Engineer: We are working on a CUB domain from rat cubilin, with a three-helix minibinder of 72 residues as the starting point. Both chains are numbered sequentially as shown.

Target sequence: CGGTLLGDEGIFTNPGFPDSYPNNTHCEWTIVAPSGRPVSVGFPFLSIDSSGGCDQNYLIVFNGPDANSPPFGPLCGINTGIAPFYASSNRVFIRFHAEYTTRLSGFEIMWSS

Starting binder sequence: QELSLEEIVRIKAARNLAKMSPEEIRENWRFERKALERSMERLRKKGTPSAARILRIVRMQYDMLKRAVENQ

What is this target, and how far can we trust what we say about it?

Analyst: Cubilin is a receptor that helps cells take up proteins and vitamin B12 bound to its carrier. Every structure and every binding outcome discussed here is a computational prediction, not an experimental measurement.

Engineer: What does the target's site look like?

Analyst: It combines strand residues, including target E9, I11, S40, V41, G42, F45, E108, M110, W111 and S112, with loops that carry F17, P18, D19, P44, I78 to P84, Y86, R103 and L104. Much of it is nonpolar, with E9, D19 and E108 adding negative charge. In the starting model, binder helix 1 lies along the I78 to G81 loop, helix 2 crosses the strands, and helix 3 covers P18 and F45.

Engineer: The first candidate carries Q61Y, on helix 3. How does it do?

Analyst: It ranks far worse than the starting design, which remains the current lead. Binder Q61 hydrogen-bonds through its side chain to the backbone of target P44 and G81 and rests against T80. With Y61, the model cannot settle on a binding position. Tyrosine is bulkier and lacks glutamine's amide, so it probably cannot replace that pair of bonds.

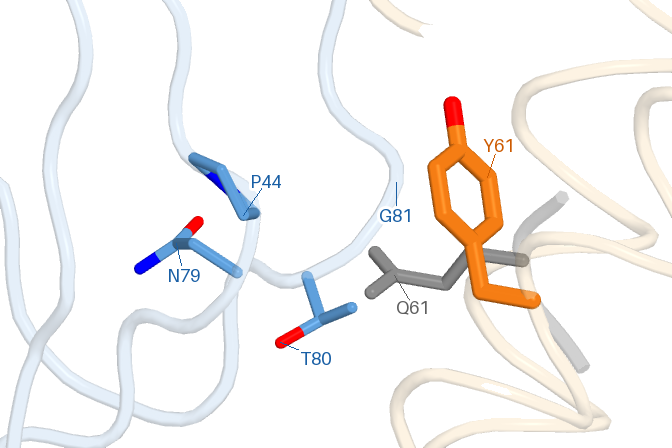
Close-up of Q61Y, with the old side chain gray, the new one orange and target residues P44, N79, T80 and G81 blue. Dashes in these pictures mark polar contacts in a single prediction; some don't hold up in repeat predictions, and the text doesn't count them.

Engineer: Next is F31Y, in the middle of helix 2.

Analyst: Predicted affinity decreases by a large margin, so the current lead stays. Binder F31 sits over target S40, V41, G42 and P84. The tyrosine version gives no reliable placement, so there are no new contacts to read. The ring is kept and a hydroxyl is added, which suggests that the extra polar group is poorly tolerated in this spot.

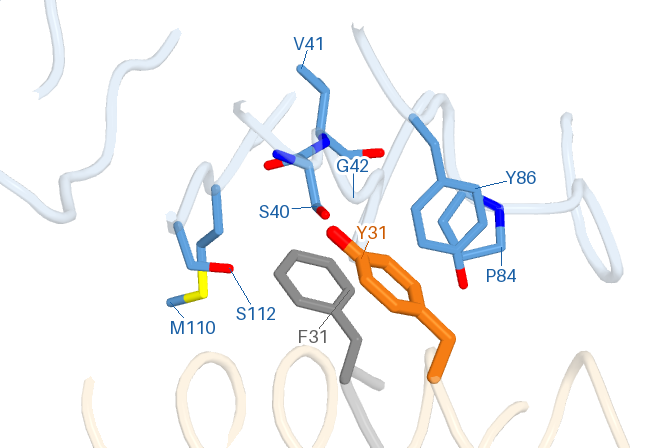
Close-up of F31Y, with target residues S40, V41, G42, P84, Y86, M110 and S112.

Engineer: Staying on helix 2, what does S39D do?

Analyst: This replacement is expected to reduce affinity greatly, and it is not kept. Binder S39 touches target P44 and hydrogen-bonds to E108. The aspartate candidate has no dependable pose. A likely reason is charge: aspartate would bring a second negative group close to E108, where neutral serine can share a hydrogen bond.

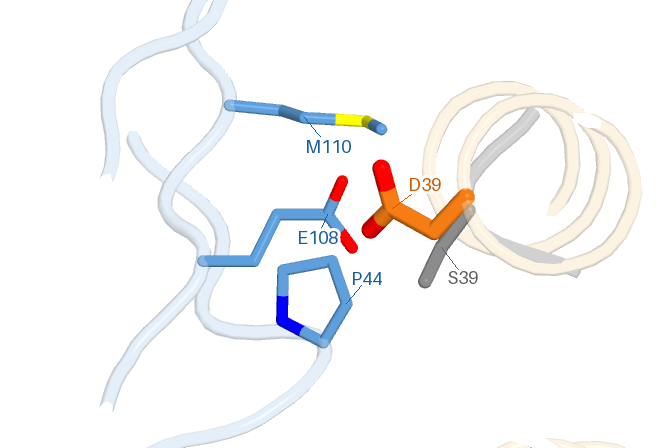
Close-up of S39D, the variant laid onto the earlier design's pose, with target residues P44, E108 and M110.

Engineer: And E27H, near the start of helix 2?

Analyst: It ranks far better and becomes the current lead. Binder E27 only grazes target Y86, whereas H27 settles against it. Elsewhere, binder F31 gains contact with target W111. Histidine has an aromatic ring that can lie against tyrosine's, which glutamate cannot offer, and this may account for part of the gain.

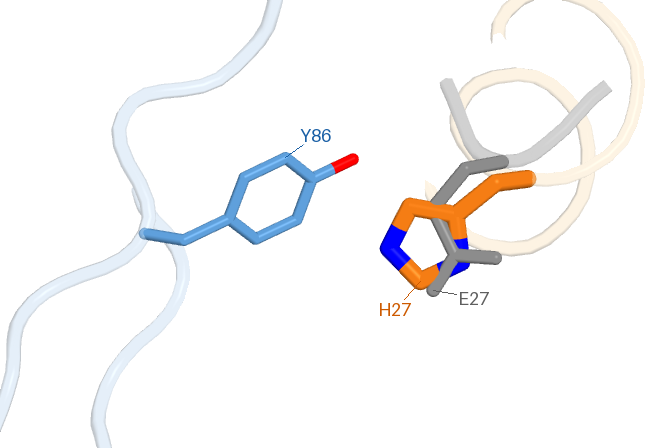
Close-up of E27H, with target residue Y86.

Engineer: With H27 in place, the next replacement is M20N, in the loop between helices 1 and 2.

Analyst: Predicted affinity increases again, by a clear but smaller step, and N20 is carried forward with H27. The contacts don't explain it. Binder M20 rests on target A83, and N20 makes only slight contact there, so the candidate improves while touching the target less at this position.

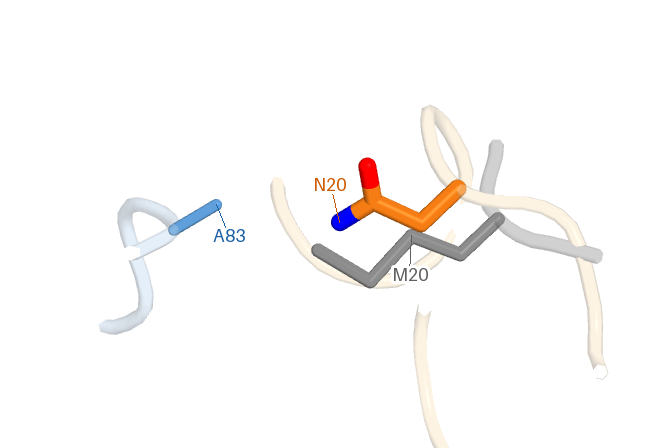
Close-up of M20N, with target residue A83.

Engineer: Now V58M, on helix 3.

Analyst: This one is predicted to diminish binding severely, so V58 stays in the current lead. Binder V58 lightly brushes target P44 and F45, while M58 presses fully against both. Binder L43 also picks up P18, but S39 loses its contact with P44. More contact does not mean a better rank here; the longer side chain may crowd its neighbors, though the contacts alone don't account for so large a drop.

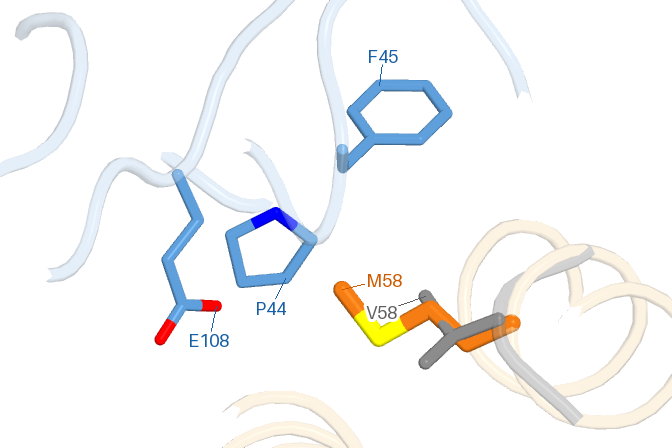
Close-up of V58M, with target residues P44, F45 and E108.

Engineer: Back to position 31, this time with F31M.

Analyst: The candidate ranks far worse and is dropped. In the current lead, binder F31 covers target S40, V41, G42, P84, W111 and S112. With M31 the model finds no trustworthy arrangement. Methionine is nonpolar too, so greasiness alone seems not to be enough; the flat aromatic ring probably matters.

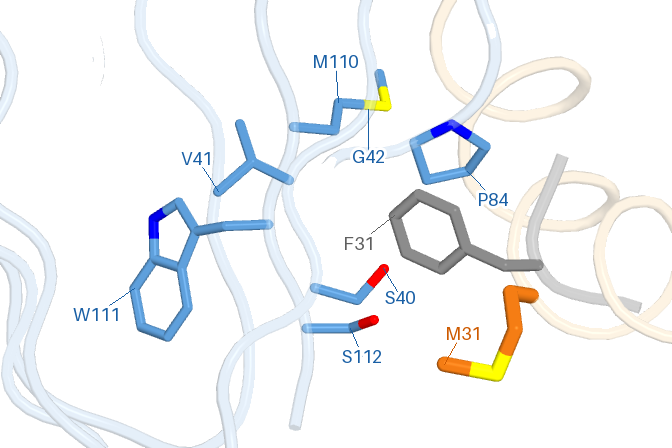
Close-up of F31M, with target residues S40, V41, G42, P84, M110, W111 and S112.

Engineer: Q61Y can be tried again, now alongside H27 and N20. Does the new background change the answer?

Analyst: No, it is still expected to reduce affinity by a wide margin, and Q61 is retained. This time there is a pose to read. Y61 lies against target T80 and G81, but the side-chain hydrogen bonds to the backbone of P44 and G81 are gone. The binder also loses V9's backbone hydrogen bond to T80, N16's contact with I82 and F31's contact with W111, while V9 gains contact with I78. Swapping hydrogen bonds for aromatic bulk looks like a poor trade.

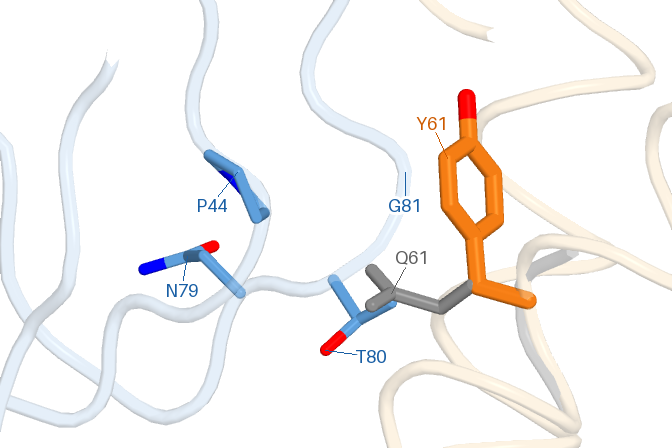
Close-up of Q61Y in the later background, with target residues P44, N79, T80 and G81.

Engineer: Then L36M, on helix 2.

Analyst: Predicted affinity decreases, though not drastically, and the current lead is unchanged. Binder L36 sits firmly on target P44, while M36 scarcely reaches it. Binder N16 also loses its contact with I82. Both side chains are nonpolar, so the difference probably lies in shape, with leucine's branched end suiting the proline better.

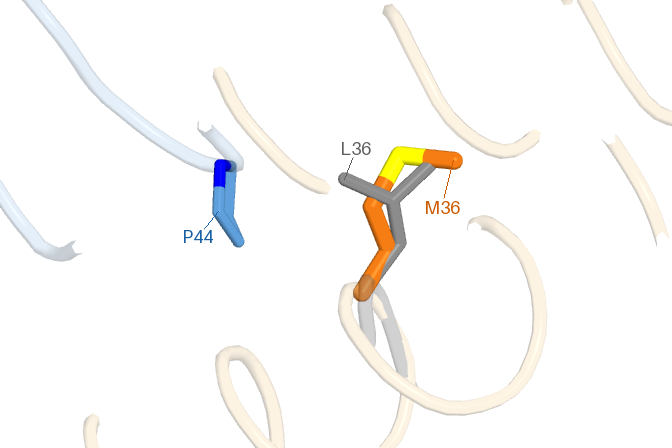
Close-up of L36M, with target residue P44.

Engineer: What about A51D, on helix 3?

Analyst: It ranks far worse, and A51 stays. Binder A51 rests against target P18. The aspartate candidate yields no pose worth trusting. Placing a charged group against a nonpolar proline is unfavorable, which may be the reason.

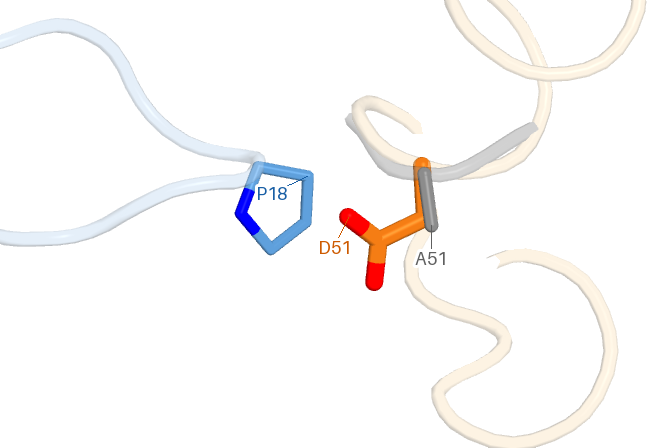
Close-up of A51D, the variant laid onto the earlier design's pose, with target residue P18.

Engineer: The next candidate has A13P, within helix 1.

Analyst: The replacement is predicted to diminish binding, by a moderate amount, and is not adopted. Binder A13 touches target T80, and P13 makes no lasting contact with the target. V9 loses both its backbone hydrogen bond to T80 and its packing there, and L5 lets go of L104. In return, the backbone of binder E2 hydrogen-bonds to target R103, and E7 forms a salt bridge with R103 and touches L104. Proline tends to disrupt a helix, which could explain why contacts shift along helix 1; the gains do not make up for the losses in the ranking.

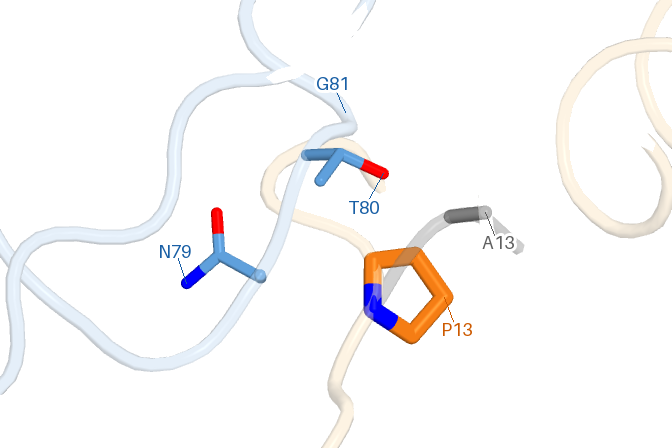
Close-up of A13P, with target residues N79, T80 and G81.

Engineer: Position 31 once more, with the larger aromatic F31W.

Analyst: It ranks worse, but not far worse, and F31 remains. W31 still covers target S40, V41, G42, P84 and W111, adds M110, and hydrogen-bonds to S112 where phenylalanine only packed. Binder A35, however, loses its contact with M110. Tryptophan's extra size may take space that A35 was using, so the local gains come at a cost.

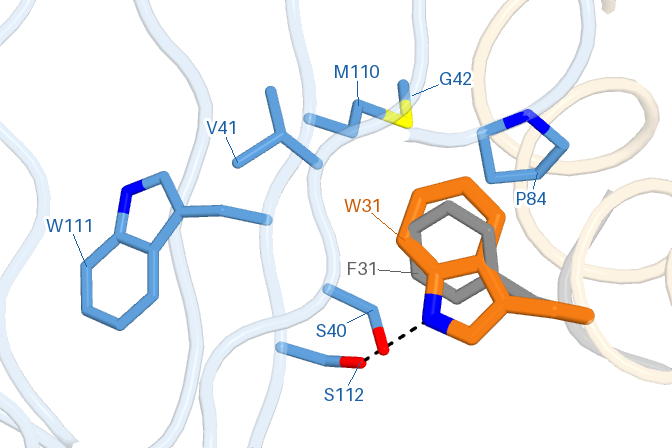
Close-up of F31W, with target residues S40, V41, G42, P84, M110, W111 and S112.

Engineer: And the smaller, non-aromatic F31L?

Analyst: Predicted affinity falls sharply, and the current lead holds. The patch that F31 covers, from target S40 to G42 with P84, W111 and S112, has no reliably placed partner once leucine is there. Like methionine, leucine is nonpolar but has no ring, which fits the idea that this patch calls for an aromatic side chain.

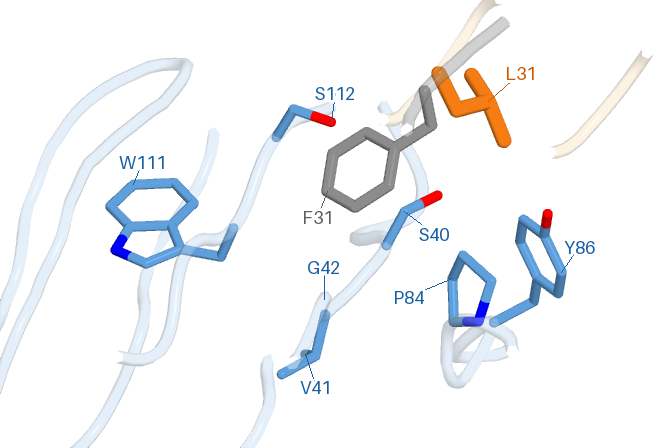
Close-up of F31L, with target residues S40, V41, G42, P84, Y86, W111 and S112.

Engineer: Position 51 again, now with a nonpolar replacement, A51V.

Analyst: This candidate also ranks far worse, so alanine stays. V51 still packs against target P18, just as A51 does, so the listed contacts don't explain the fall. Valine is only slightly larger than alanine, but a tight fit at this position could make even that too much.

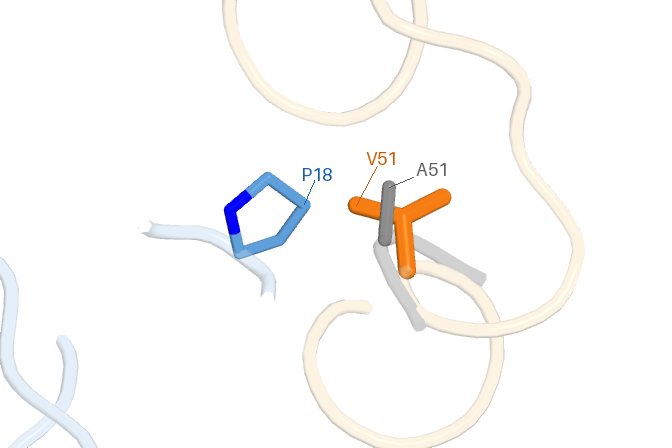
Close-up of A51V, with target residue P18.

Engineer: Position 58 can also be made smaller. What does V58A do?

Analyst: Predicted affinity decreases, by less than it did with methionine, and V58 is kept. Valine's light touch on target P44 and F45 disappears, since A58 does not hold any contact with the target. Binder V9 also loses its backbone hydrogen bond to T80. Alanine is probably too short to reach the surface.

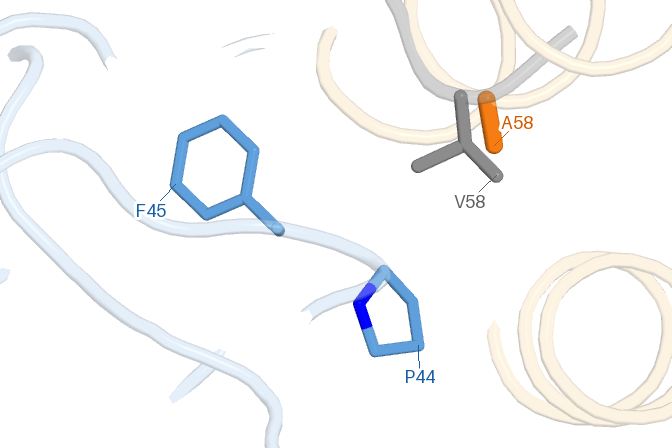
Close-up of V58A, with target residues P44 and F45.

Engineer: Back on helix 2, how does S39W compare?

Analyst: It is expected to reduce affinity greatly, and it is not carried forward. S39's contact with target P44 and its hydrogen bond to E108 give way to a broad footprint on S40, V41, G42, P84 and M110, plus a hydrogen bond to S112. The whole binder shifts, and on helix 1 A13 loses T80 while N16 loses G81 and I82. A side chain this large probably cannot fit where serine sat without moving the helix.

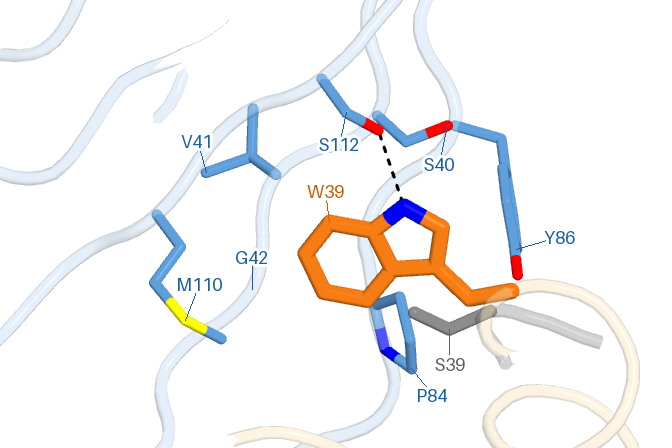
Close-up of S39W, the old binder laid onto the new pose, with target residues S40, V41, G42, P84, Y86, M110 and S112.

Engineer: So which design stands at the end?

Analyst: The starting design with two replacements, E27H and M20N. It ranks far better than the start, and its modelled interface is confident.

Final binder sequence: QELSLEEIVRIKAARNLAKNSPEEIRHNWRFERKALERSMERLRKKGTPSAARILRIVRMQYDMLKRAVENQ

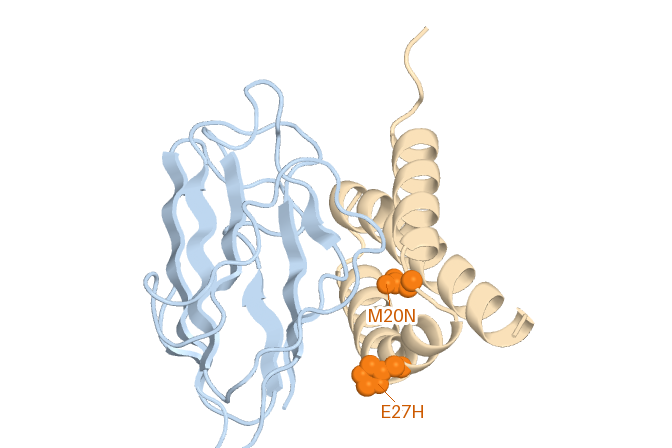
The whole final complex, with the target pale blue, the binder pale orange and the side chains that differ from the start shown as orange spheres.

Engineer: What does this target want from a binder?

Analyst: The predictions favor a phenylalanine at binder position 31, over the patch formed by target S40, V41, G42, P84, W111 and S112. Tyrosine, methionine and leucine there all rank far worse, and tryptophan ranks worse despite its added contacts. Beside target Y86, they favor histidine over glutamate at position 27.

Position 39 should stay small and uncharged next to E108, since both aspartate and tryptophan do badly. Position 61 needs glutamine's hydrogen bonds to the backbone of P44 and G81, which tyrosine fails to replace in either background. Leucine suits position 36 against P44, and valine suits position 58, where both a longer and a shorter side chain rank worse. Position 51 favors alanine against P18, and proline is best kept out of position 13 in helix 1.

Asparagine at position 20 is favored over methionine, but the reason remains open. Other contacts in the final model, such as R42's salt bridge with E108 and I54 against F17, P18 and F45, look useful but were never varied. The broader lesson is to avoid judging a replacement by contact count: V58M, F31W and S39W all gain contacts at their own position and still rank below the current lead.